Interviewer: The site on this target, an HK97 gp10 family phage protein from Actinomycetes, mixes charged arginines, small polar groups and greasy side chains across a helical surface and nearby loops. How does an 84-residue minibinder cover the nonpolar parts while giving the polar ones partners?

The target sequence: MSDAPTLSEAAQQFIDDMTAAGAPARADGPRILYDVVPVNGALARQVVTTGVSISEVESWPAVPPHWIHLPDTVRFEQTNIDSTDCAPGFVRHSRDYNYTDTSMQPARAWLSHVRGFLSIAILGEA

The starting binder: SSKKERMFEVMFKYVKENPKLYKAMQNGDLDYVYEHADYIVQQNDDLDPEEFMELFQKILEESGGNPEKVMEKLKELIEELKNQ

Structure prediction before any mutation:
């Protein structure tokens, strides 16, 4: 019961780390979903369901994910997007993890990365 | 208040001493600027994240994103609180 055949030890570690950081995560087919509440920007104080491909957490925490799954209503001025592993109504955005070291508190660093990215989200066109 | 003064001091220290944050500000890479600010406040459990980010955003906007002007504004705010 502790070792489900569909989740690797690394993916389970990602879920446990996210839960410990206050963002309970769950597996949902080829992805893991969790909620984020941005602190600033156009989505501030709104719950945003967010995802990550299970294939991208196979080296967690040594190698953090690259793609952030977000509802397709969340827009940015310019990002690379596709729908790989996304839930219906989601796309994933490519965002480099340039400035953050996850070795100490990996899920907290990942959440700061996601909240930082969401702080520049655009609500509709002007 | 000593709580706001501490927030401004934390902001000042990290802008001054964190080359990656300083560079992100110079480049206008706002998502990374806010990522750094978020991570910093998480390491300081005595600070309220909403208040910290709100104050930081105001100072950043008033300073046009310029890290030197951010630091100047923070010094002014700290001095104002010391004169109360």
């Amino acid at each position: 019961m502790s070792d489900a055949p569909t989740l690797s030890e690394a993916a389970q570690q990602f879920i446990d780390d996210m839960t410990a950081a206050g963002a309970p995560a769950r597996a949902d087919g080829p992805r893991i979903l969790y909620d984020v509440v941005p602190v600033n920007g156009a989505l501030a104080r709104q719950v945003v369901t967010t995802g990550v491909s299970i294939s991208e957490v196979e080296s967690w925490p040594a190698v953090p994910p690259h793609w952030i799954h977000l509802p397709d209503t969340v827009r940015f001025e310019q990002t690379n997007i596709d729908s790989t592993d996304c839930a219906p109504g989601f796309v994933r955005h490519s965002r480099d993890y340039n400035y953050t070291d996850t070795s100490m508190q990996p899920a907290r660093a990942w959440l700061s990365h996601v909240r930082g990215f969401l702080s520049i989200a655009i609500l509709g066109e002007a | 208040s000593s709580k706001k003064e501490r927030m401004f001091e934390v902001m000042f220290k990290y802008v001054k001493e964190n080359p990656k944050l300083y560079k992100a500000m110079q480049n206008g890479d706002l998502d990374y600027v806010y990522e750094h600010a978020d991570y910093i406040v998480q390491q300081n459990d005595d600070l309220d994240p909403e208040e910290f980010m709100e104050l930081f955003q105001k100072i950043l906007e008033e300073s046009g994103g310029n890290p030197e002007k951010v630091m100047e504004k923070l010094k002014e705010l700290i001095e104002e609180l010391k004169n109360q």

Designer: Comparing mutants addresses that one side chain at a time. The structures are computed, so every effect on binding is a prediction rather than a measurement.

Interviewer: Take Q42E, in the binder's third helix. Q42 only grazes the target's R108, S112 and R115.

Designer: Predicted affinity falls sharply, and the mutant has no reliable placement on the target. An acid near arginines looks attractive, so those light contacts don't explain the loss.

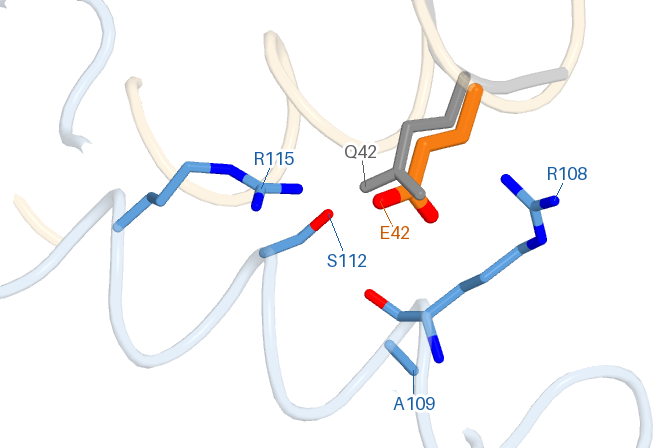
Q42E overlaid on the earlier pose, with the old side chain gray, the new one orange, and target R108, S112 and R115 blue. Throughout, dashed lines are the polar contacts of just the one model drawn; the text follows the consensus of the predictions, so the two can differ.

Interviewer: What about E35R? In that same helix, E35 rests against target S112 and H113 and hydrogen-bonds to the histidine.

Designer: It is predicted to bind much more weakly than the start. Arginine keeps those contacts, so the cost may lie in fitting a longer, positive side chain into an arginine-rich site.

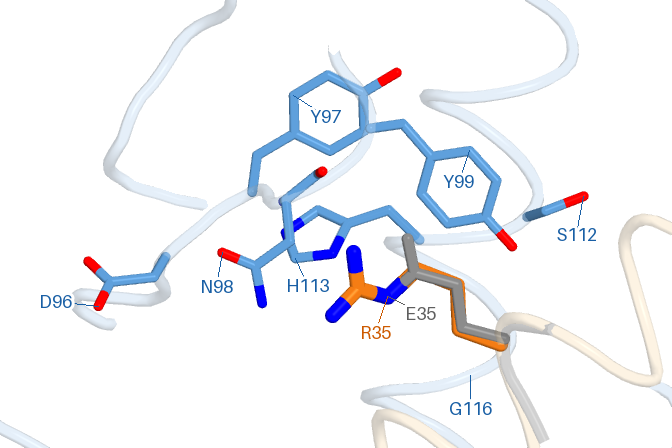
E35R with target Y97, S112 and H113.

Interviewer: K20, in the binder's second helix, lies against target Y99. How does K20W fare?

Designer: It brings a large predicted loss, with no dependable binding arrangement. A rigid indole may not fit where flexible lysine does.

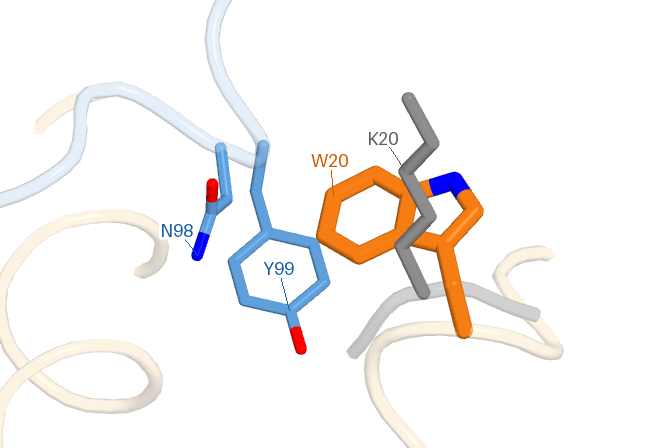
K20W overlaid on the earlier pose, beside target N98 and Y99.

Interviewer: And D38A? Binder D38 touches target S112 and R115, hydrogen-bonding to the serine and forming a salt bridge with the arginine.

Designer: Predicted affinity decreases steeply, and the complex becomes uncertain. Alanine's methyl group can make neither polar interaction, which is the likely cause.

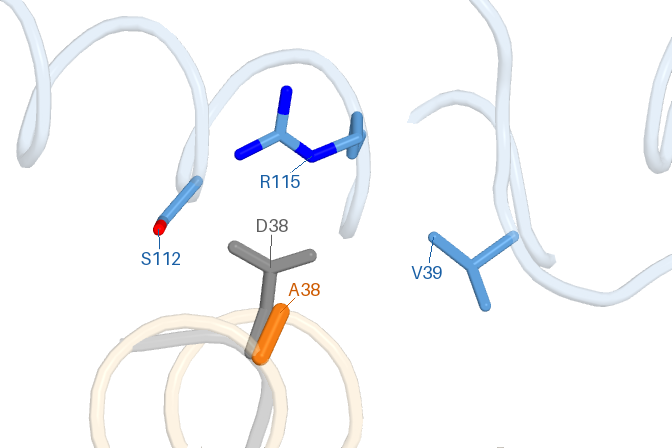
D38A overlaid on the earlier pose, near target V39, S112 and R115.

Interviewer: Binder Y34 sits against target N40 and S119. What does Y34Q do?

Designer: That mutant is far inferior by the score and cannot be placed with confidence. Glutamine offers hydrogen bonds, but these neighbors probably favor the broad face of a ring.

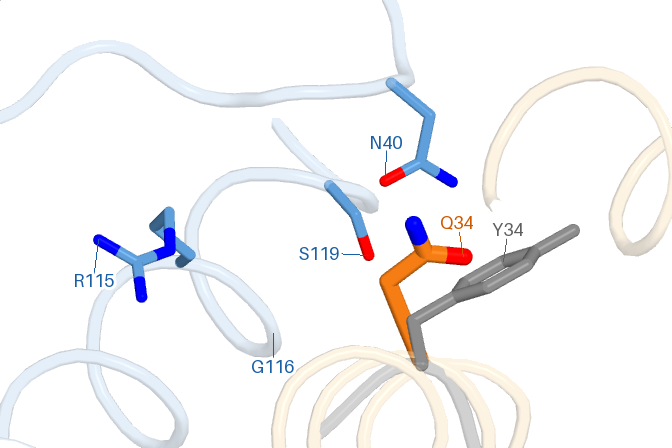
Y34Q overlaid on the earlier pose, near target N40 and S119.

Interviewer: How about Y39M? In the third helix, Y39 contacts target A109 and S112.

Designer: It is predicted to bind more tightly and becomes the best design so far. Methionine keeps S112 and reaches the target's Y99 and M104. Its flexible, nonpolar chain plausibly settles against those loop residues more easily than a stiff ring.

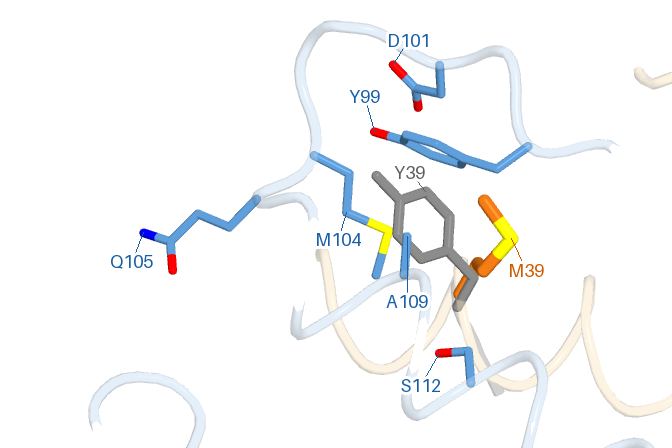
Y39M among target Y99, M104, A109 and S112.

Interviewer: With Y39M carried forward, binder Q42 brushes target M104 as well as R108, S112 and R115. What does Q42E do here?

Designer: Predicted affinity again falls a long way, with no trustworthy pose. The change at 39 evidently doesn't make room for an acid at 42.

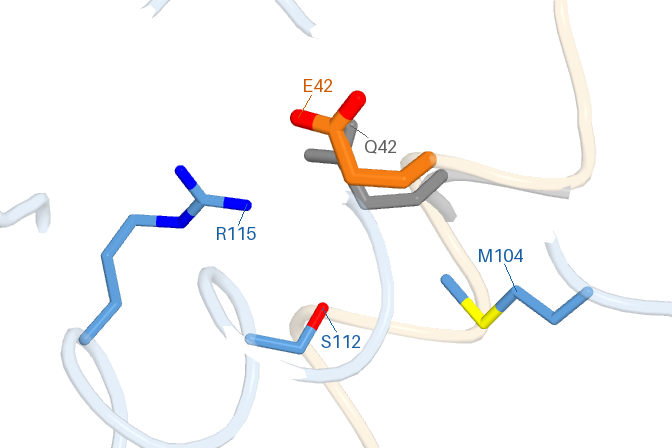
Q42E overlaid on the earlier pose, near target M104, S112 and R115.

Interviewer: And E35R in this background, where E35 still touches target S112 and hydrogen-bonds to H113?

Designer: The predicted loss is large. Arginine retains those contacts and adds target Y97, but binder Y32 no longer rests on target R95. The bulkier, positive residue may disturb its neighbors, so an added contact need not help.

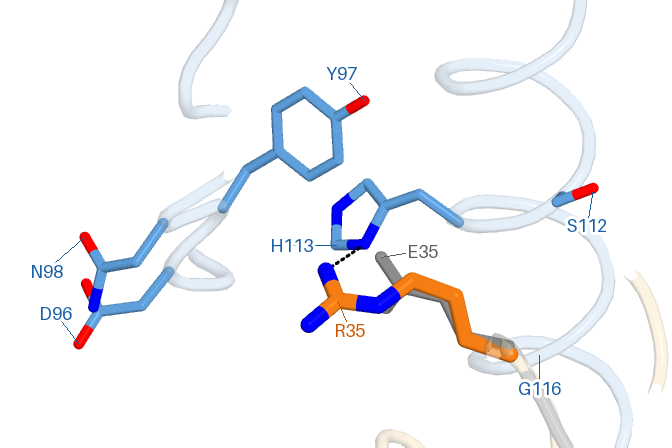
E35R with target Y97, N98, S112 and H113.

Interviewer: D45 lies in a binder loop, with no lasting target contact. What happens with D45E?

Designer: Predicted affinity decreases greatly. Glutamate keeps the charge, adds a methylene and likewise finds no steady partner, so the contacts leave this unexplained.

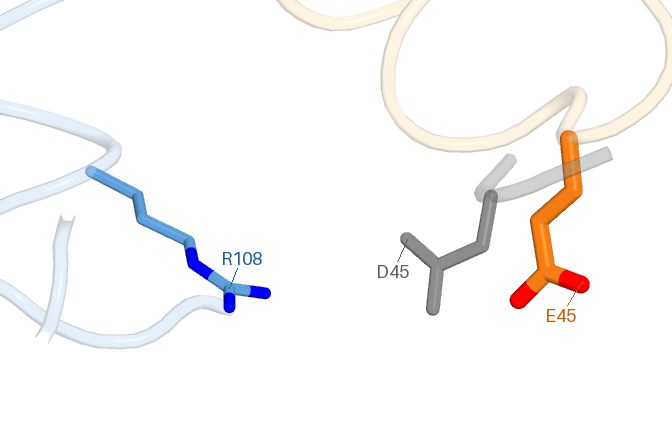
D45E with target R108.

Interviewer: What if E35Y replaces the glutamate beside target S112 and H113?

Designer: It is far inferior by the score, and its position on the target is unresolved. Tyrosine is neutral, which suggests the trouble at 35 goes beyond positive charge to bulk or loss of the carboxylate.

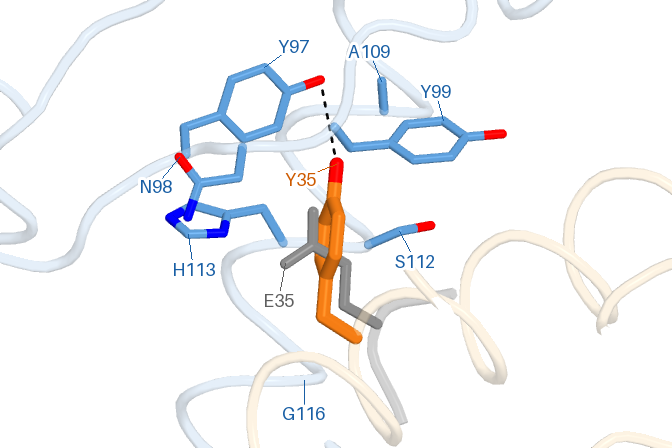
E35Y with target Y97, S112 and H113.

Interviewer: Binder M39 nestles against target Y99, M104 and S112. How does M39Q compare?

Designer: It is predicted to bind much more weakly. Glutamine retains only M104. It is about as long as methionine, but its amide probably suits this largely nonpolar patch poorly.

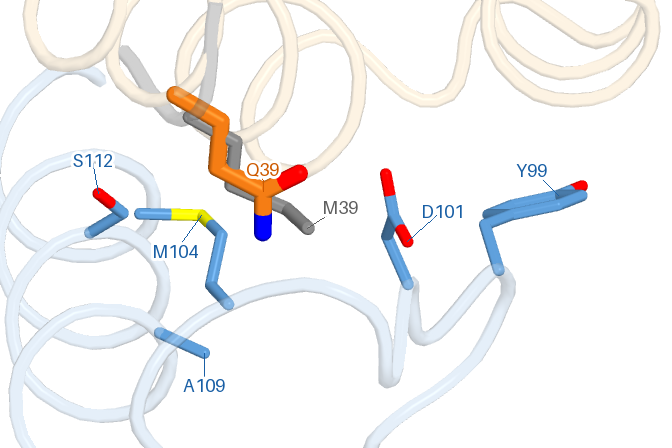
M39Q among target Y99, M104 and S112.

Interviewer: Consider Q42R, at the glutamine that skims target M104, R108, S112 and R115.

Designer: Predicted affinity falls heavily, and no convincing complex emerges. Since both charges fare badly, a neutral side chain may fit best here, though the contacts don't show why.

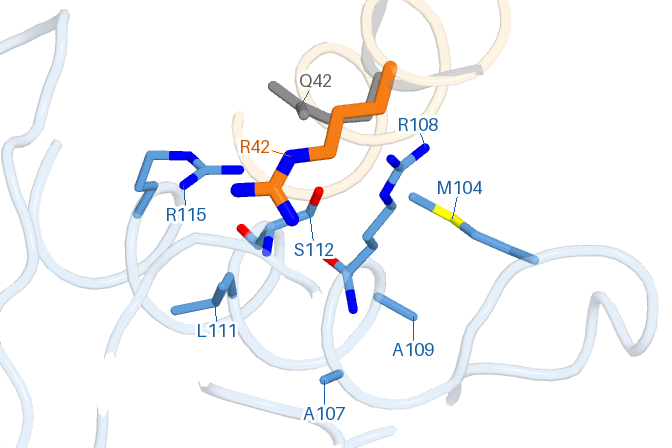
Q42R overlaid on the earlier pose, near target M104, R108, S112 and R115.

Interviewer: M39I swaps one nonpolar residue for another where methionine meets target Y99, M104 and S112. What follows?

Designer: A large predicted loss. Isoleucine keeps Y99 and M104 but loses S112, while binder Y32 loses its contact with target R95 and its hydrogen bond to the D96 backbone. The shorter, branched side chain may shift how the helix sits. Y39M alone remains the best design so far.

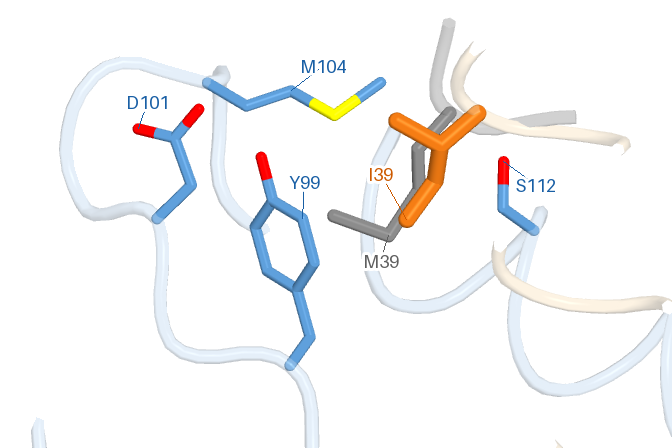
M39I among target Y99, M104 and S112.

Interviewer: Y14, in the binder's first helix, has no persistent contact with the target. What does Y14G do?

Designer: Predicted affinity rises, so this mutation joins Y39M in the best design so far. Glycine makes no steady contact either, but binder D45 gains a salt bridge to target R108. Removing the ring may let the binder settle differently, an indirect effect that the contacts cannot establish.

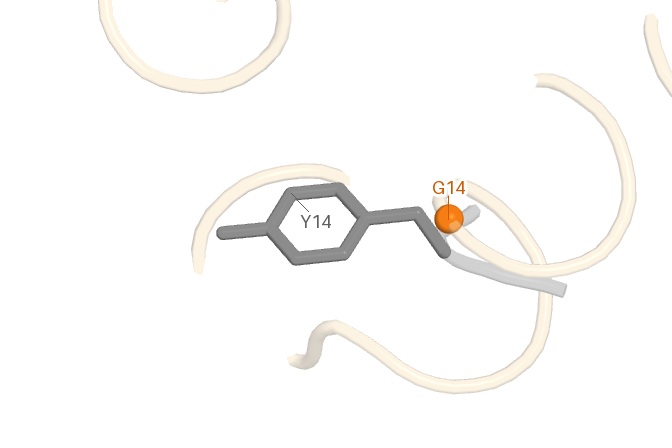
Y14G, with no target residue close enough to be drawn.

Interviewer: With both mutations in place, E35D shortens the acid that meets target S112 and H113. How does it fare?

Designer: It is predicted to bind far more weakly, with no well-defined placement. Charge alone seems insufficient. Taken with arginine and tyrosine, this suggests the position needs a carboxylate at glutamate's reach.

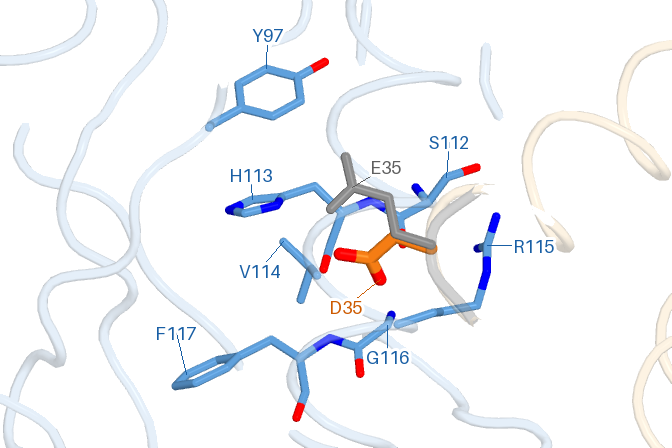
E35D overlaid on the earlier pose, near target Y97, S112 and H113.

Interviewer: And Y34E, at the ring lying against target N40 and S119?

Designer: Predicted affinity decreases sharply, and the binding arrangement is uncertain. As with glutamine, losing the aromatic surface is the likely cost.

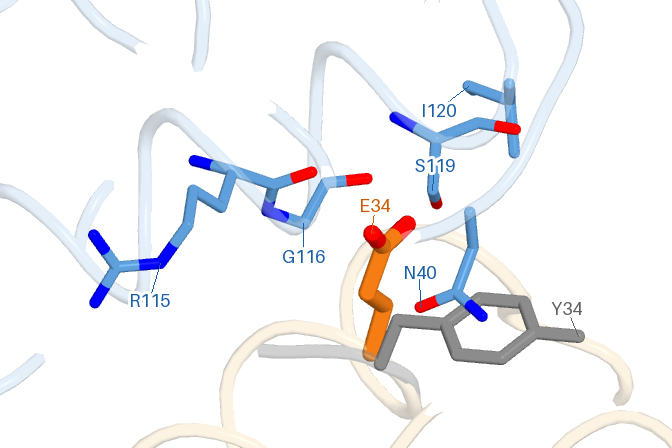
Y34E overlaid on the earlier pose, near target N40, R115 and S119.

Interviewer: Which design ranks highest overall?

Designer: Y14G/Y39M, which is far superior to the start by the score and has a confidently modeled interface.

Its sequence: SSKKERMFEVMFKGVKENPKLYKAMQNGDLDYVYEHADMIVQQNDDLDPEEFMELFQKILEESGGNPEKVMEKLKELIEELKNQ

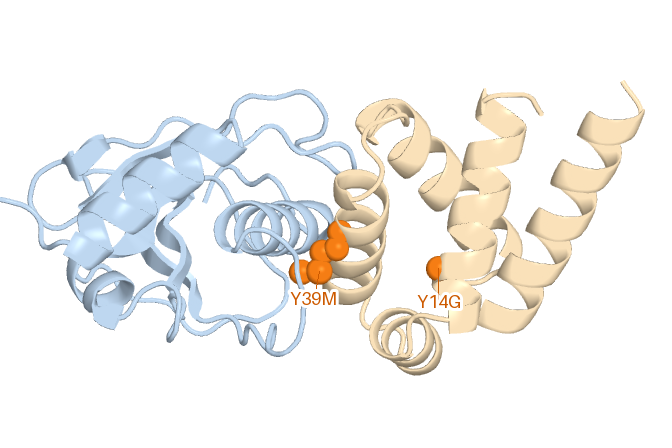
The whole final complex, with the target pale blue, the binder pale orange and the changed residues, Y14G/Y39M, as orange spheres.

Interviewer: So what does this target want from a binder?

Designer: The predictions favor an interface carried by the binder's third helix. It presents glutamate at 35 to target H113, aspartate at 38 to S112 and R115, and an aromatic ring at 34 to N40 and S119. At 39, flexible, unbranched methionine covers target Y99, M104, A109 and S112.

Around that core, the modeled binder's K20 hydrogen-bonds to the target's N98 backbone, Q42 makes a backbone hydrogen bond with R108, and D45 pairs with the same arginine when position 14 is glycine. Binder D31 and Y32 engage target R95, while M53, E54 and Q57 meet target V39, R45 and N40 respectively, though no mutant probes those positions.

The predictions argue against removing the acid at 38 or the ring at 34, changing the acid's length at 35 or 45, adding bulk at 20 or 35, charging 42, or making 39 polar or branched. They favor matching reach and shape as closely as charge.